Mutating a nanobody against a GntR family transcriptional regulator

The target is a GntR family transcriptional regulator from Eubacteriales, possibly a single domain of it.

Target sequence: MFSIDVSGREPIYIQIEKSIIKFINLGIYEENSPLPSVRSLAMELGINPNTVSKAYRDLEQQGVIYTIAGKGVFVNKTELESVHEKIASQIKAVVSDAKMAGMNKNDVVDIVNGVWRKSDD

Starting nanobody, numbered sequentially along the chain: EVQLVESGGGLVQAGDSLRLSCTASGRTSSIKVMAWFRQAPGKEREFVSVINIRLGKIDYADSVRGRFSISADSAKNTVYLQMNSLKPEDTAVYYCAVVFPSKRGEQPPPMIKFHWGQGTQVTVSS

Computed backbone of the complex, before any changes:
Amino acid sequence: MFSIDVSGREPIYIQIEKSIIKFINLGIYEENSPLPSVRSLAMELGINPNTVSKAYRDLEQQGVIYTIAGKGVFVNKTELESVHEKIASQIKAVVSDAKMAGMNKNDVVDIVNGVWRKSDD
Amino acid sequence: EVQLVESGGGLVQAGDSLRLSCTASGRTSSIKVMAWFRQAPGKEREFVSVINIRLGKIDYADSVRGRFSISADSAKNTVYLQMNSLKPEDTAVYYCAVVFPSKRGEQPPPMIKFHWGQGTQVTVSS
Repeated sequence: MFSIDVSGREPIYIQIEKSIIKFINLGIYEENSPLPSVRSLAMELGINPNTVSKAYRDLEQQGVIYTIAGKGVFVNKTELESVHEKIASQIKAVVSDAKMAGMNKNDVVDIVNGVWRKSDD
Repeated sequence: EVQLVESGGGLVQAGDSLRLSCTASGRTSSIKVMAWFRQAPGKEREFVSVINIRLGKIDYADSVRGRFSISADSAKNTVYLQMNSLKPEDTAVYYCAVVFPSKRGEQPPPMIKFHWGQGTQVTVSS
């Protein structure tokens, strides 16, 4: 967690990503907390800055962190968006299964409309 | 400003159990995450376990997972490390720590910062 295993099978940039995700999940880094610059973290870990940069790019594409030009890199809002992303993935999987089972688009849409027509407060 | 007092270390036989305690005092209102590290002779200090005492989230080093258990009494600002099935390889000085994120105004910052206790010796004989 707090160290990089240079003899391990995982690429170093994956280990950096996992460590950052763990720090966020443990609540060490909260929403909008600043992260070290690419240069500072690379110096701390004794590794190539390009490796840190790749980890940061991957985390940003996943929505885990965000960048503000001129200000740095920050932890993104995760709890509500993570729940919505999980639910969205489940919906996509179920709809894909329905499509493969021969249901047409209108059948699926009718089910969705039915859910929203019910009083669910 | 924060003081950490560790206790519970000692000499035990392989296979025995031992429980470490660490109590934080002083300016404790900002404490959220506490951890145990250990340092064997001639080796670097290594991570053992971590707990968020507010949220109850926990992690362990692979070398101790399933044998060690971390817990907290947040009302007392105290964390415990229950160490079961001890091995000679577990012999080390065990350090309690408070874990903080790095602050923006501290350049060049490490990713995280620690405030360390004095340590307690655990010796496991074969």

All structures and binding effects here come from computation, and none has been measured.

The first design carries D59S, in CDR2 of the binder, where Asp59 forms a salt bridge with target Lys22. The mutation leaves the binder's predicted hold on the target much looser than that of the starting sequence, which remains the working design. The variant cannot be placed reliably on the target. Serine is short and uncharged, so losing the pairing with the lysine is the likely cause.

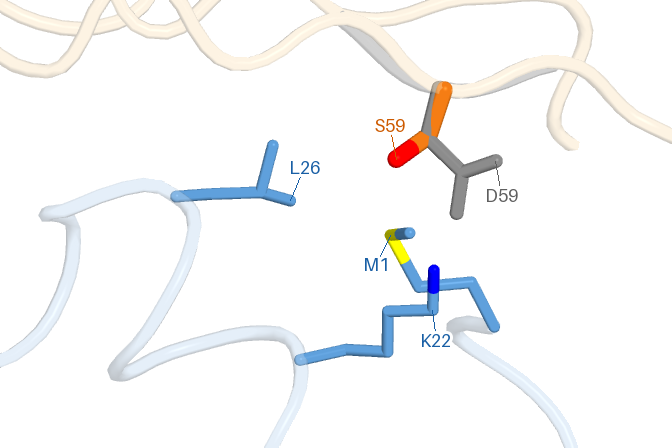
D59S overlaid on the earlier pose near target Met1, Lys22 and Leu26, with the old side chain in gray, the new one in orange and target residues in blue. Throughout, dashed lines are the polar contacts of just the one model drawn; the discussion ignores those that don't recur across predictions.

M111L changes CDR3, where binder Met111 rests against target Phe23, Pro36 and Leu41 and hydrogen bonds through its backbone to Tyr29 and Glu44. Predicted affinity is retained from the working design, and the mutation is not kept. Leucine preserves these contacts and also reaches target Ile20. This greasy site seems to accept either hydrophobic side chain.

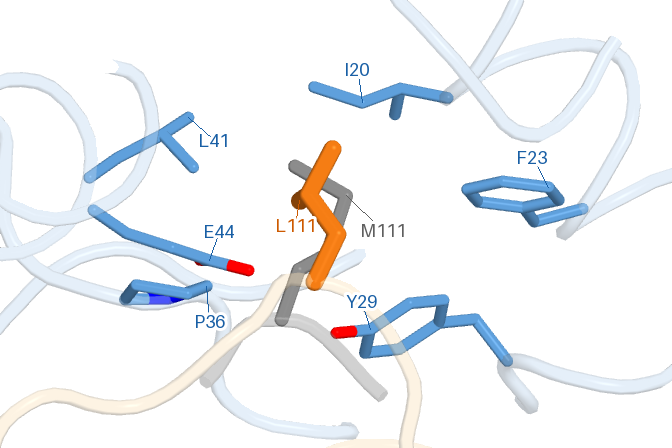
M111L among target Ile20, Phe23, Tyr29, Pro36, Leu41 and Glu44.

N52R replaces a CDR2 asparagine that hydrogen bonds to the backbone of target Leu26. The computed outcome is a binder likely much looser than the working design, which stands. No dependable pose emerges. A compact amide suits a close approach to the target's main chain, and the long, charged arginine probably cannot fit there.

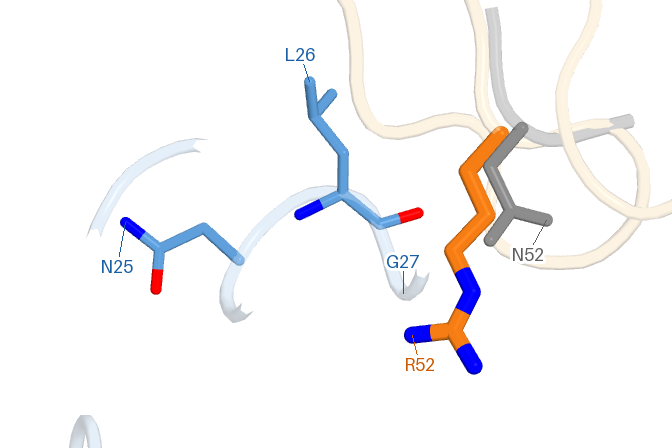
N52R beside target Asn25, Leu26 and Gly27.

K113R alters a CDR3 lysine that has no lasting contact with the target. Under this mutation the predicted affinity moves upward, and the variant becomes the working design. Arg113 makes no consistent contact either, but binder Ser102 gains a backbone hydrogen bond to target Tyr29 and settles against Pro36. The effect may be indirect, through the shape of the loop, though the contacts do not show how.

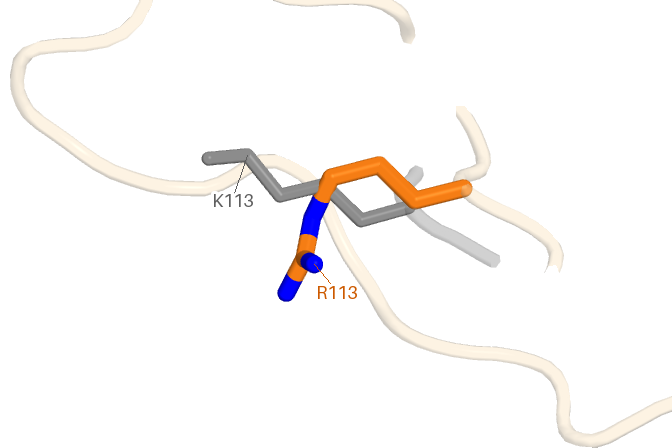
K113R, with no target residue near enough to be drawn.

K57N shortens a CDR2 lysine that hydrogen bonds to the backbone of target Asn25 and lies against Leu26. This variant is predicted to be a weaker binder than the working design and is set aside. Asparagine keeps the hydrogen bond but loses the Leu26 contact, and the backbone bond from binder Ser102 to target Tyr29 also disappears. The lysine's long carbon stem probably matters as a cover for the leucine.

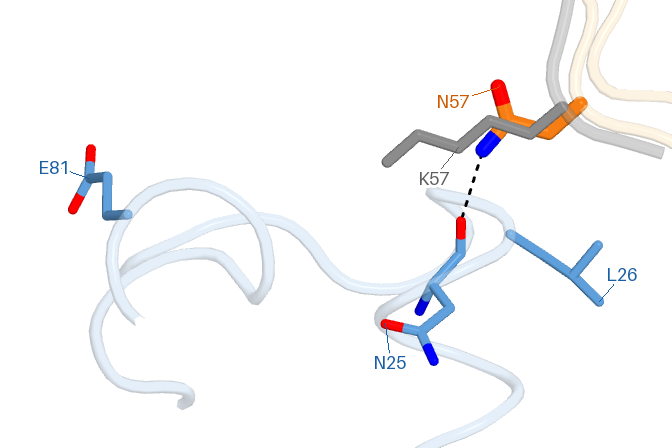
K57N near target Asn25, Leu26 and Glu81.

I112E puts an acid in CDR3 where binder Ile112 nestles among target Phe2, Phe23 and Ile28. It leaves the modelled hold far looser than the working design's and is dropped. The prediction yields no trustworthy complex. Burying a carboxylate among these nonpolar side chains would strip it of water without supplying a partner charge, which plausibly explains the loss.

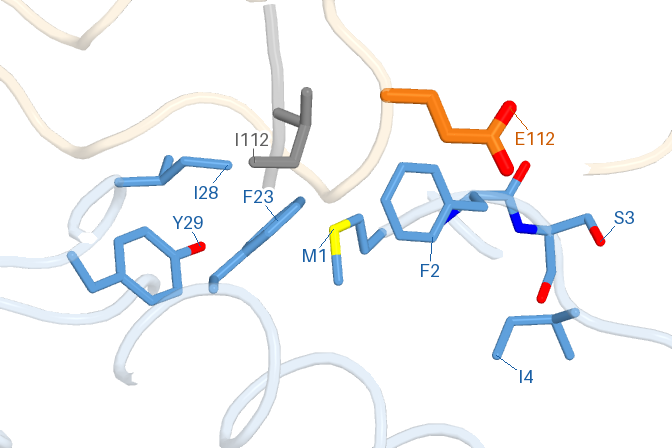
I112E with target Phe2, Phe23, Ile28 and neighboring residues.

D59T returns to binder Asp59, which in the working design touches target Met1 as well as pairing with Lys22. Predicted affinity is greatly diminished versus the working design, so aspartate stays. The binding position is again uncertain. Threonine, like serine, offers a hydroxyl but no charge, which strengthens the inference that the salt bridge is what counts.

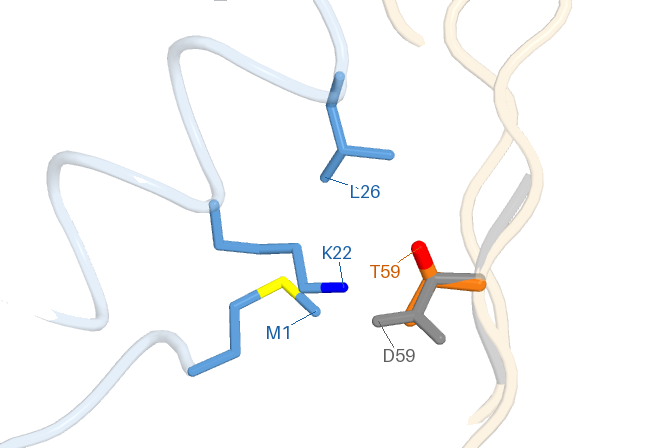
D59T superimposed on the earlier pose, near target Met1, Lys22 and Leu26.

N52W and D59W together replace the CDR2 residues that bond to the target's Leu26 backbone and meet its Met1 and Lys22. The calculation points to a binder much looser than the working design, and neither mutation is kept. No convincing pose is found. The bulky rings probably crowd the surface while removing short polar links, but the damage cannot be divided between them.

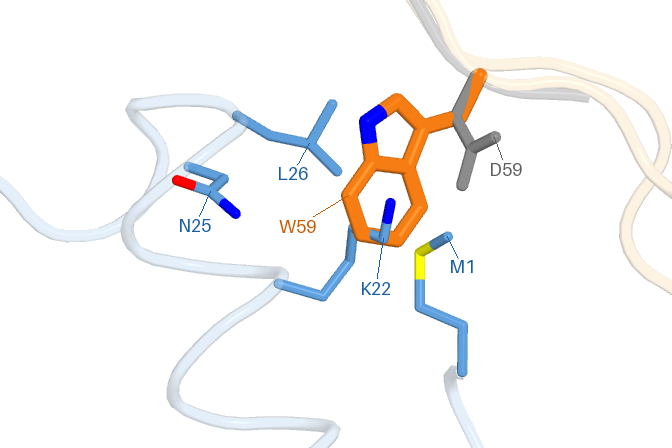
D59W set onto the earlier pose, beside target Met1, Lys22, Asn25 and Leu26.

P109S changes a CDR3 proline that leans on target Ser40. The computed affinity rises above that of the working design, and the mutation is carried forward alongside K113R. Ser109 touches target Pro36 and forms a main-chain to main-chain hydrogen bond with Ser40. Binder Ser102 adds a side-chain bond to target Tyr29, Glu106 a backbone bond to Ser40, and Pro108 a contact with Glu44. Meanwhile binder Arg104 leaves target Pro34, and Met111 stops resting on Tyr29. Serine has the backbone NH that proline lacks and is more flexible, which may let the loop settle along the target helix.

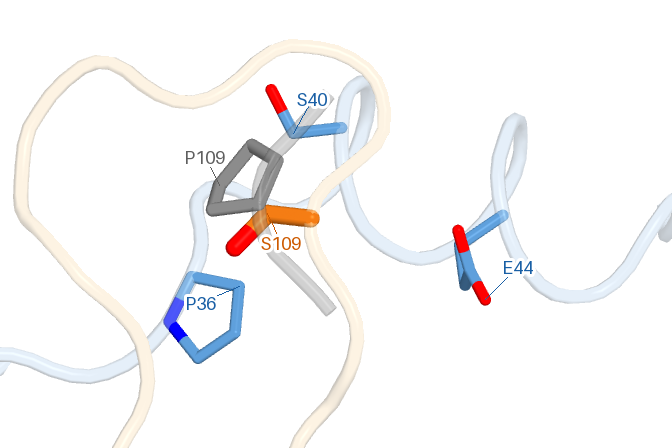
P109S next to target Pro36, Ser40 and Glu44.

V33D and P101T come as a pair. Binder Val33, in CDR1, touches target Ile28, while Pro101, in CDR3, touches Ile28 and Tyr29. The variant is predicted to be a far weaker binder than the working design and is discarded. Its placement on the target is unresolved. Both mutations bring polar groups to a hydrophobic patch, so either could be responsible.

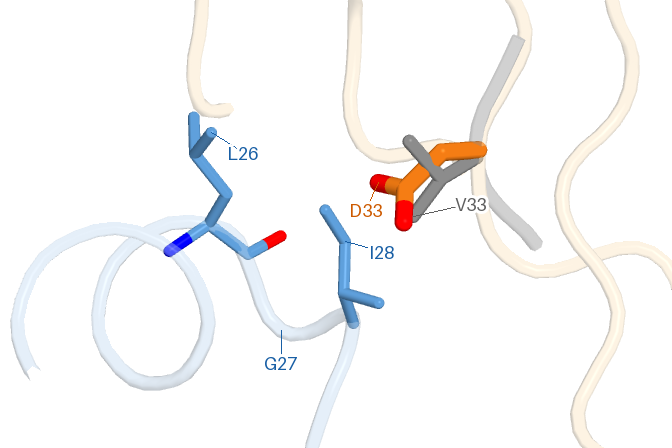
V33D mapped onto the earlier pose, near target Leu26, Gly27 and Ile28.

K57R revisits the binder lysine that bonds to the backbone of target Asn25 and covers Leu26. It leaves the predicted hold about as it was in the working design, which keeps lysine. Arginine makes both of the same contacts. Taken with K57N, this suggests that the position favors a long side chain with a hydrogen bond donor at its tip, and positive charge may help too.

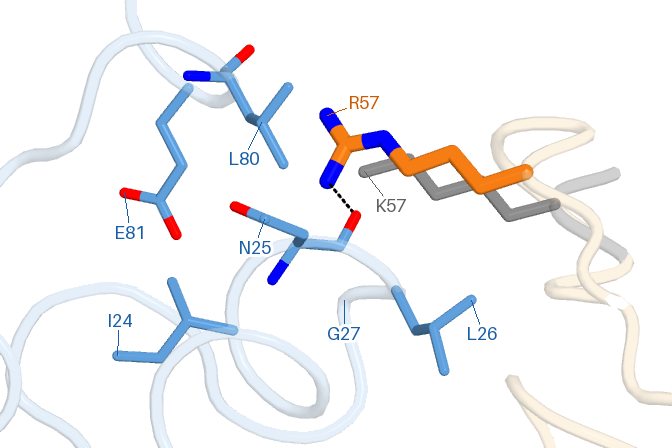
K57R with target Asn25, Leu26, Glu81 and nearby residues.

P101Y and Q107K both lie in CDR3, where Pro101 sits against target Ile28 and Tyr29 and Gln107 only grazes Ser40. Modelled affinity is sharply diminished versus the working design, and the pair is rejected. The binder shifts, with Tyr101 just brushing target Ile28 and Lys107 finding no regular partner. Binder Pro110 now meets target Pro34 and Leu35, and Met111 meets Pro36, but Phe37 loses target Phe2 and Ser102 loses its bonds to Tyr29. The tyrosine may be too large, or the lysine may be repelled by target Arg39; this design cannot separate the two.

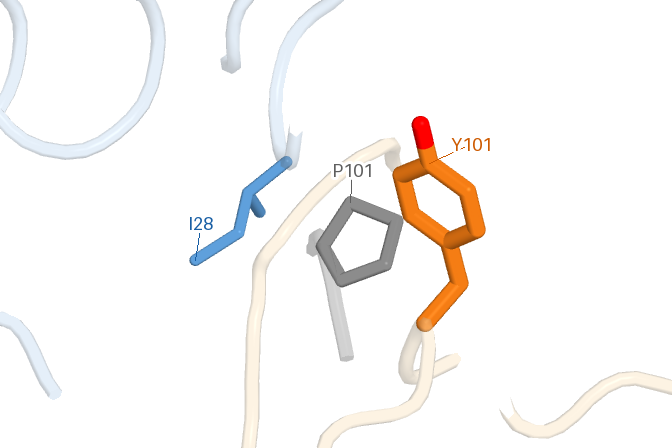
P101Y beside target Ile28, with the old binder superimposed on the new pose.

M111L is tried again, now that Met111 contacts target Ser19, Ile20, Phe23 and Leu41 and bonds through its backbone to Tyr29. The computed outcome is a binder likely on par with the working design, so methionine stays. Leucine trades target Ser19 for Pro36 and keeps the rest, while binder Gln107 picks up target Met43. As before, the two side chains appear to fill the site about equally well.

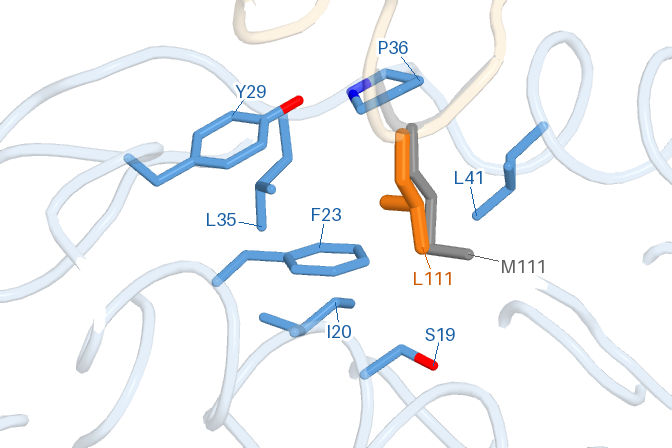
M111L surrounded by target Ser19, Ile20, Phe23, Tyr29, Pro36 and Leu41.

S109K and F114N alter two CDR3 residues. Ser109 touches target Pro36 and shares a main-chain bond with Ser40, and Phe114 lies against Phe2. Under these mutations the predicted affinity moves far below the working design's, and neither is adopted. Lys109 still touches both target residues but lacks the bond, and Asn114 falls away from the target. Binder Met111 gains contact with target Tyr29 and Pro36, but Ser102 loses Pro36 and its side-chain bond to Tyr29, and Glu106 loses its bond to Ser40. A disturbed loop and an exposed target Phe2 could each contribute.

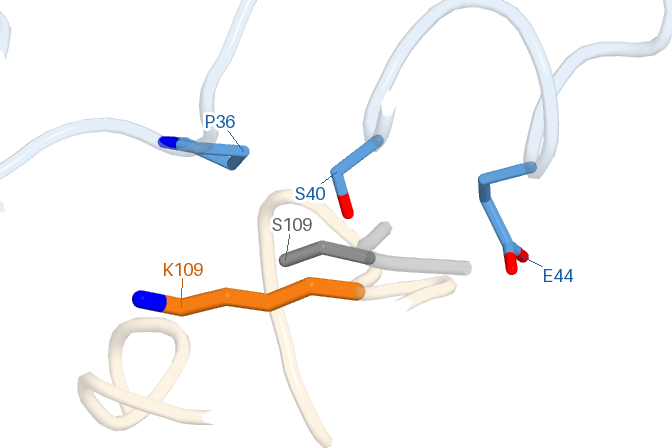
S109K alongside target Pro36, Ser40 and Glu44.

Q107D places an acid where binder Gln107 makes glancing contact with target Ser40. This variant is predicted to bind essentially no differently from the working design and is not taken up. Asp107 hydrogen bonds to target Ser40, and binder Arg104 gains contact with target Pro34 and Phe74. The additions bring no clear benefit, perhaps because an exposed hydrogen bond largely replaces one made with water.

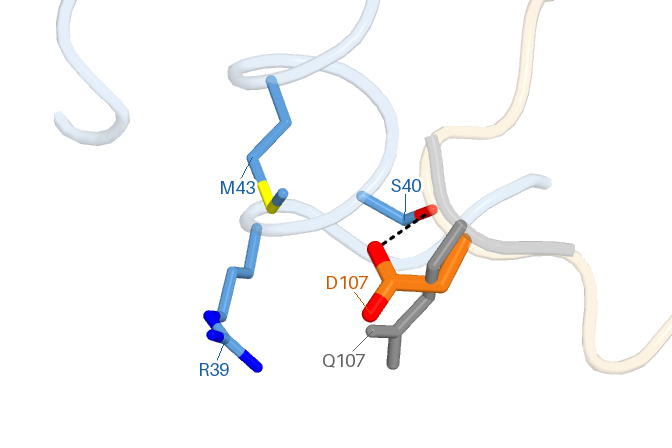
Q107D near target Arg39, Ser40 and Met43.

Q107D is next combined with I112V. Binder Gln107 skims target Ser40, and Ile112 sits against Phe2 and Phe23. The pair leaves the predicted hold tighter than the working design's, and both mutations are carried forward. Asp107 now forms a salt bridge with target Arg39, and Val112 keeps both phenylalanine contacts, although binder Pro101 loses target Ile28 and Met111 loses Ile20. Since Q107D alone changes little, the valine seems to be needed, either in itself or in concert with the aspartate. Smaller than isoleucine but, unlike glutamate, still nonpolar, it may let the loop sit so that the charges meet.

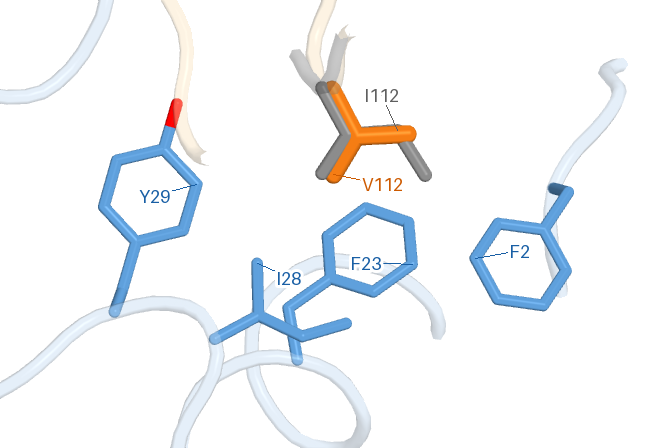
I112V among target Phe2, Phe23, Ile28 and Tyr29.

R104S and F114L change CDR3 residues that respectively bond to the backbone of target Lys71 and rest on Phe2. Computed affinity is retained from the working design, which is left unchanged. Ser104 has no persistent contact, Leu114 stays on target Phe2, and binder Val99 now reaches Phe2 as well. Unless the effects cancel, the arginine's bond is dispensable and an aliphatic side chain can serve at position 114.

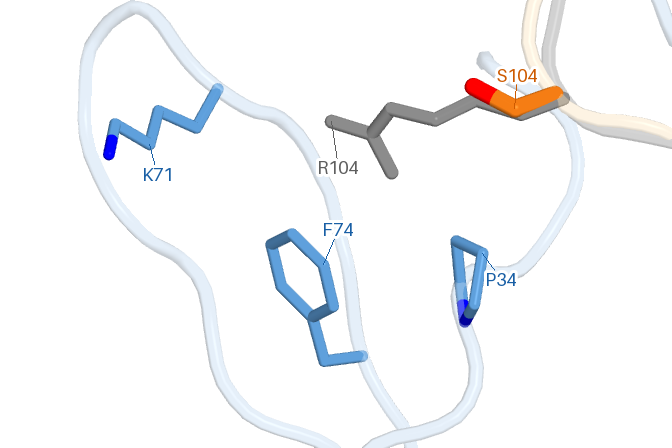
R104S near target Pro34, Lys71 and Phe74.

P101W and S102V replace CDR3 neighbors that both engage target Tyr29, the proline by nonpolar contact and the serine by backbone and side-chain hydrogen bonds. The prediction is a binder much looser than the working design, and the pair is dropped. The pose moves, leaving Trp101 against target Ile28 and Val102 without a stable partner. Binder Arg54 gains a salt bridge to target Glu30, and Met111 reaches Pro36 and Glu44, but Asp59, Val99 and Arg104 lose target Met1, Ile28 and Lys71, respectively. Added bulk and the missing hydroxyl are both plausible causes.

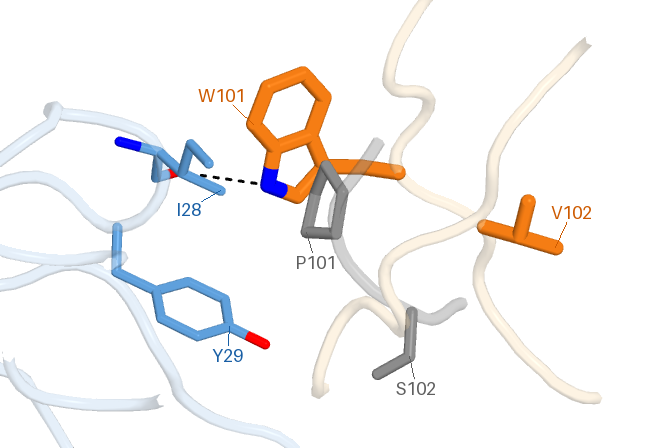
P101W and S102V by target Ile28 and Tyr29, with the old binder overlaid on the new pose.

The best design overall carries Q107D, P109S, I112V and K113R, all in CDR3. It is predicted to bind far better than the starting nanobody, and its interface is modelled with confidence.

Final sequence: EVQLVESGGGLVQAGDSLRLSCTASGRTSSIKVMAWFRQAPGKEREFVSVINIRLGKIDYADSVRGRFSISADSAKNTVYLQMNSLKPEDTAVYYCAVVFPSKRGEDPSPMVRFHWGQGTQVTVSS

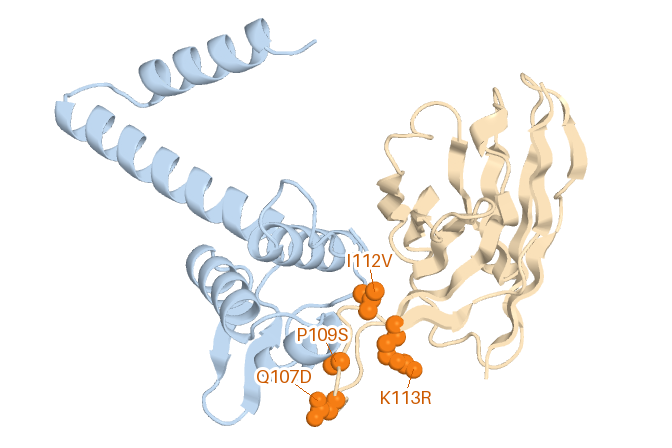
The whole final complex, with the target in pale blue, the binder in pale orange and side chains that differ from the start as orange spheres.

Against this target, the predictions favor nonpolar cover for Phe2, Phe23, Leu26, Ile28 and Leu41. The binder supplies it through Val33, framework residues Phe37 and Phe47, Val50, Val99, Met111, Val112 and Phe114. Leucine serves equally at binder position 111 and appears acceptable at 114, while position 112 suits a compact hydrophobe.

Around that patch, the predictions favor well-matched polar groups. In CDR2 these are Asp59 for target Lys22, Asn52 for the Leu26 backbone, and lysine or arginine at 57 for Asn25 and Leu26. In CDR1, Lys32 pairs with target Glu30, though it is never varied. In CDR3, the preferred arrangement has Pro101 and Ser102 at target Tyr29, Ser109 bonding to the Ser40 backbone, and Asp107, accompanied by Val112, facing Arg39. Arginine is favored at binder position 113 despite making no steady contact.

The predictions argue against removing the acid at binder position 59, enlarging 52, shortening 57 or burying a charge at 112. Polar residues at 33 and 114, lysine at 107 or 109, and replacements of Pro101 or Ser102 also call for caution, although each appears only within a double mutation.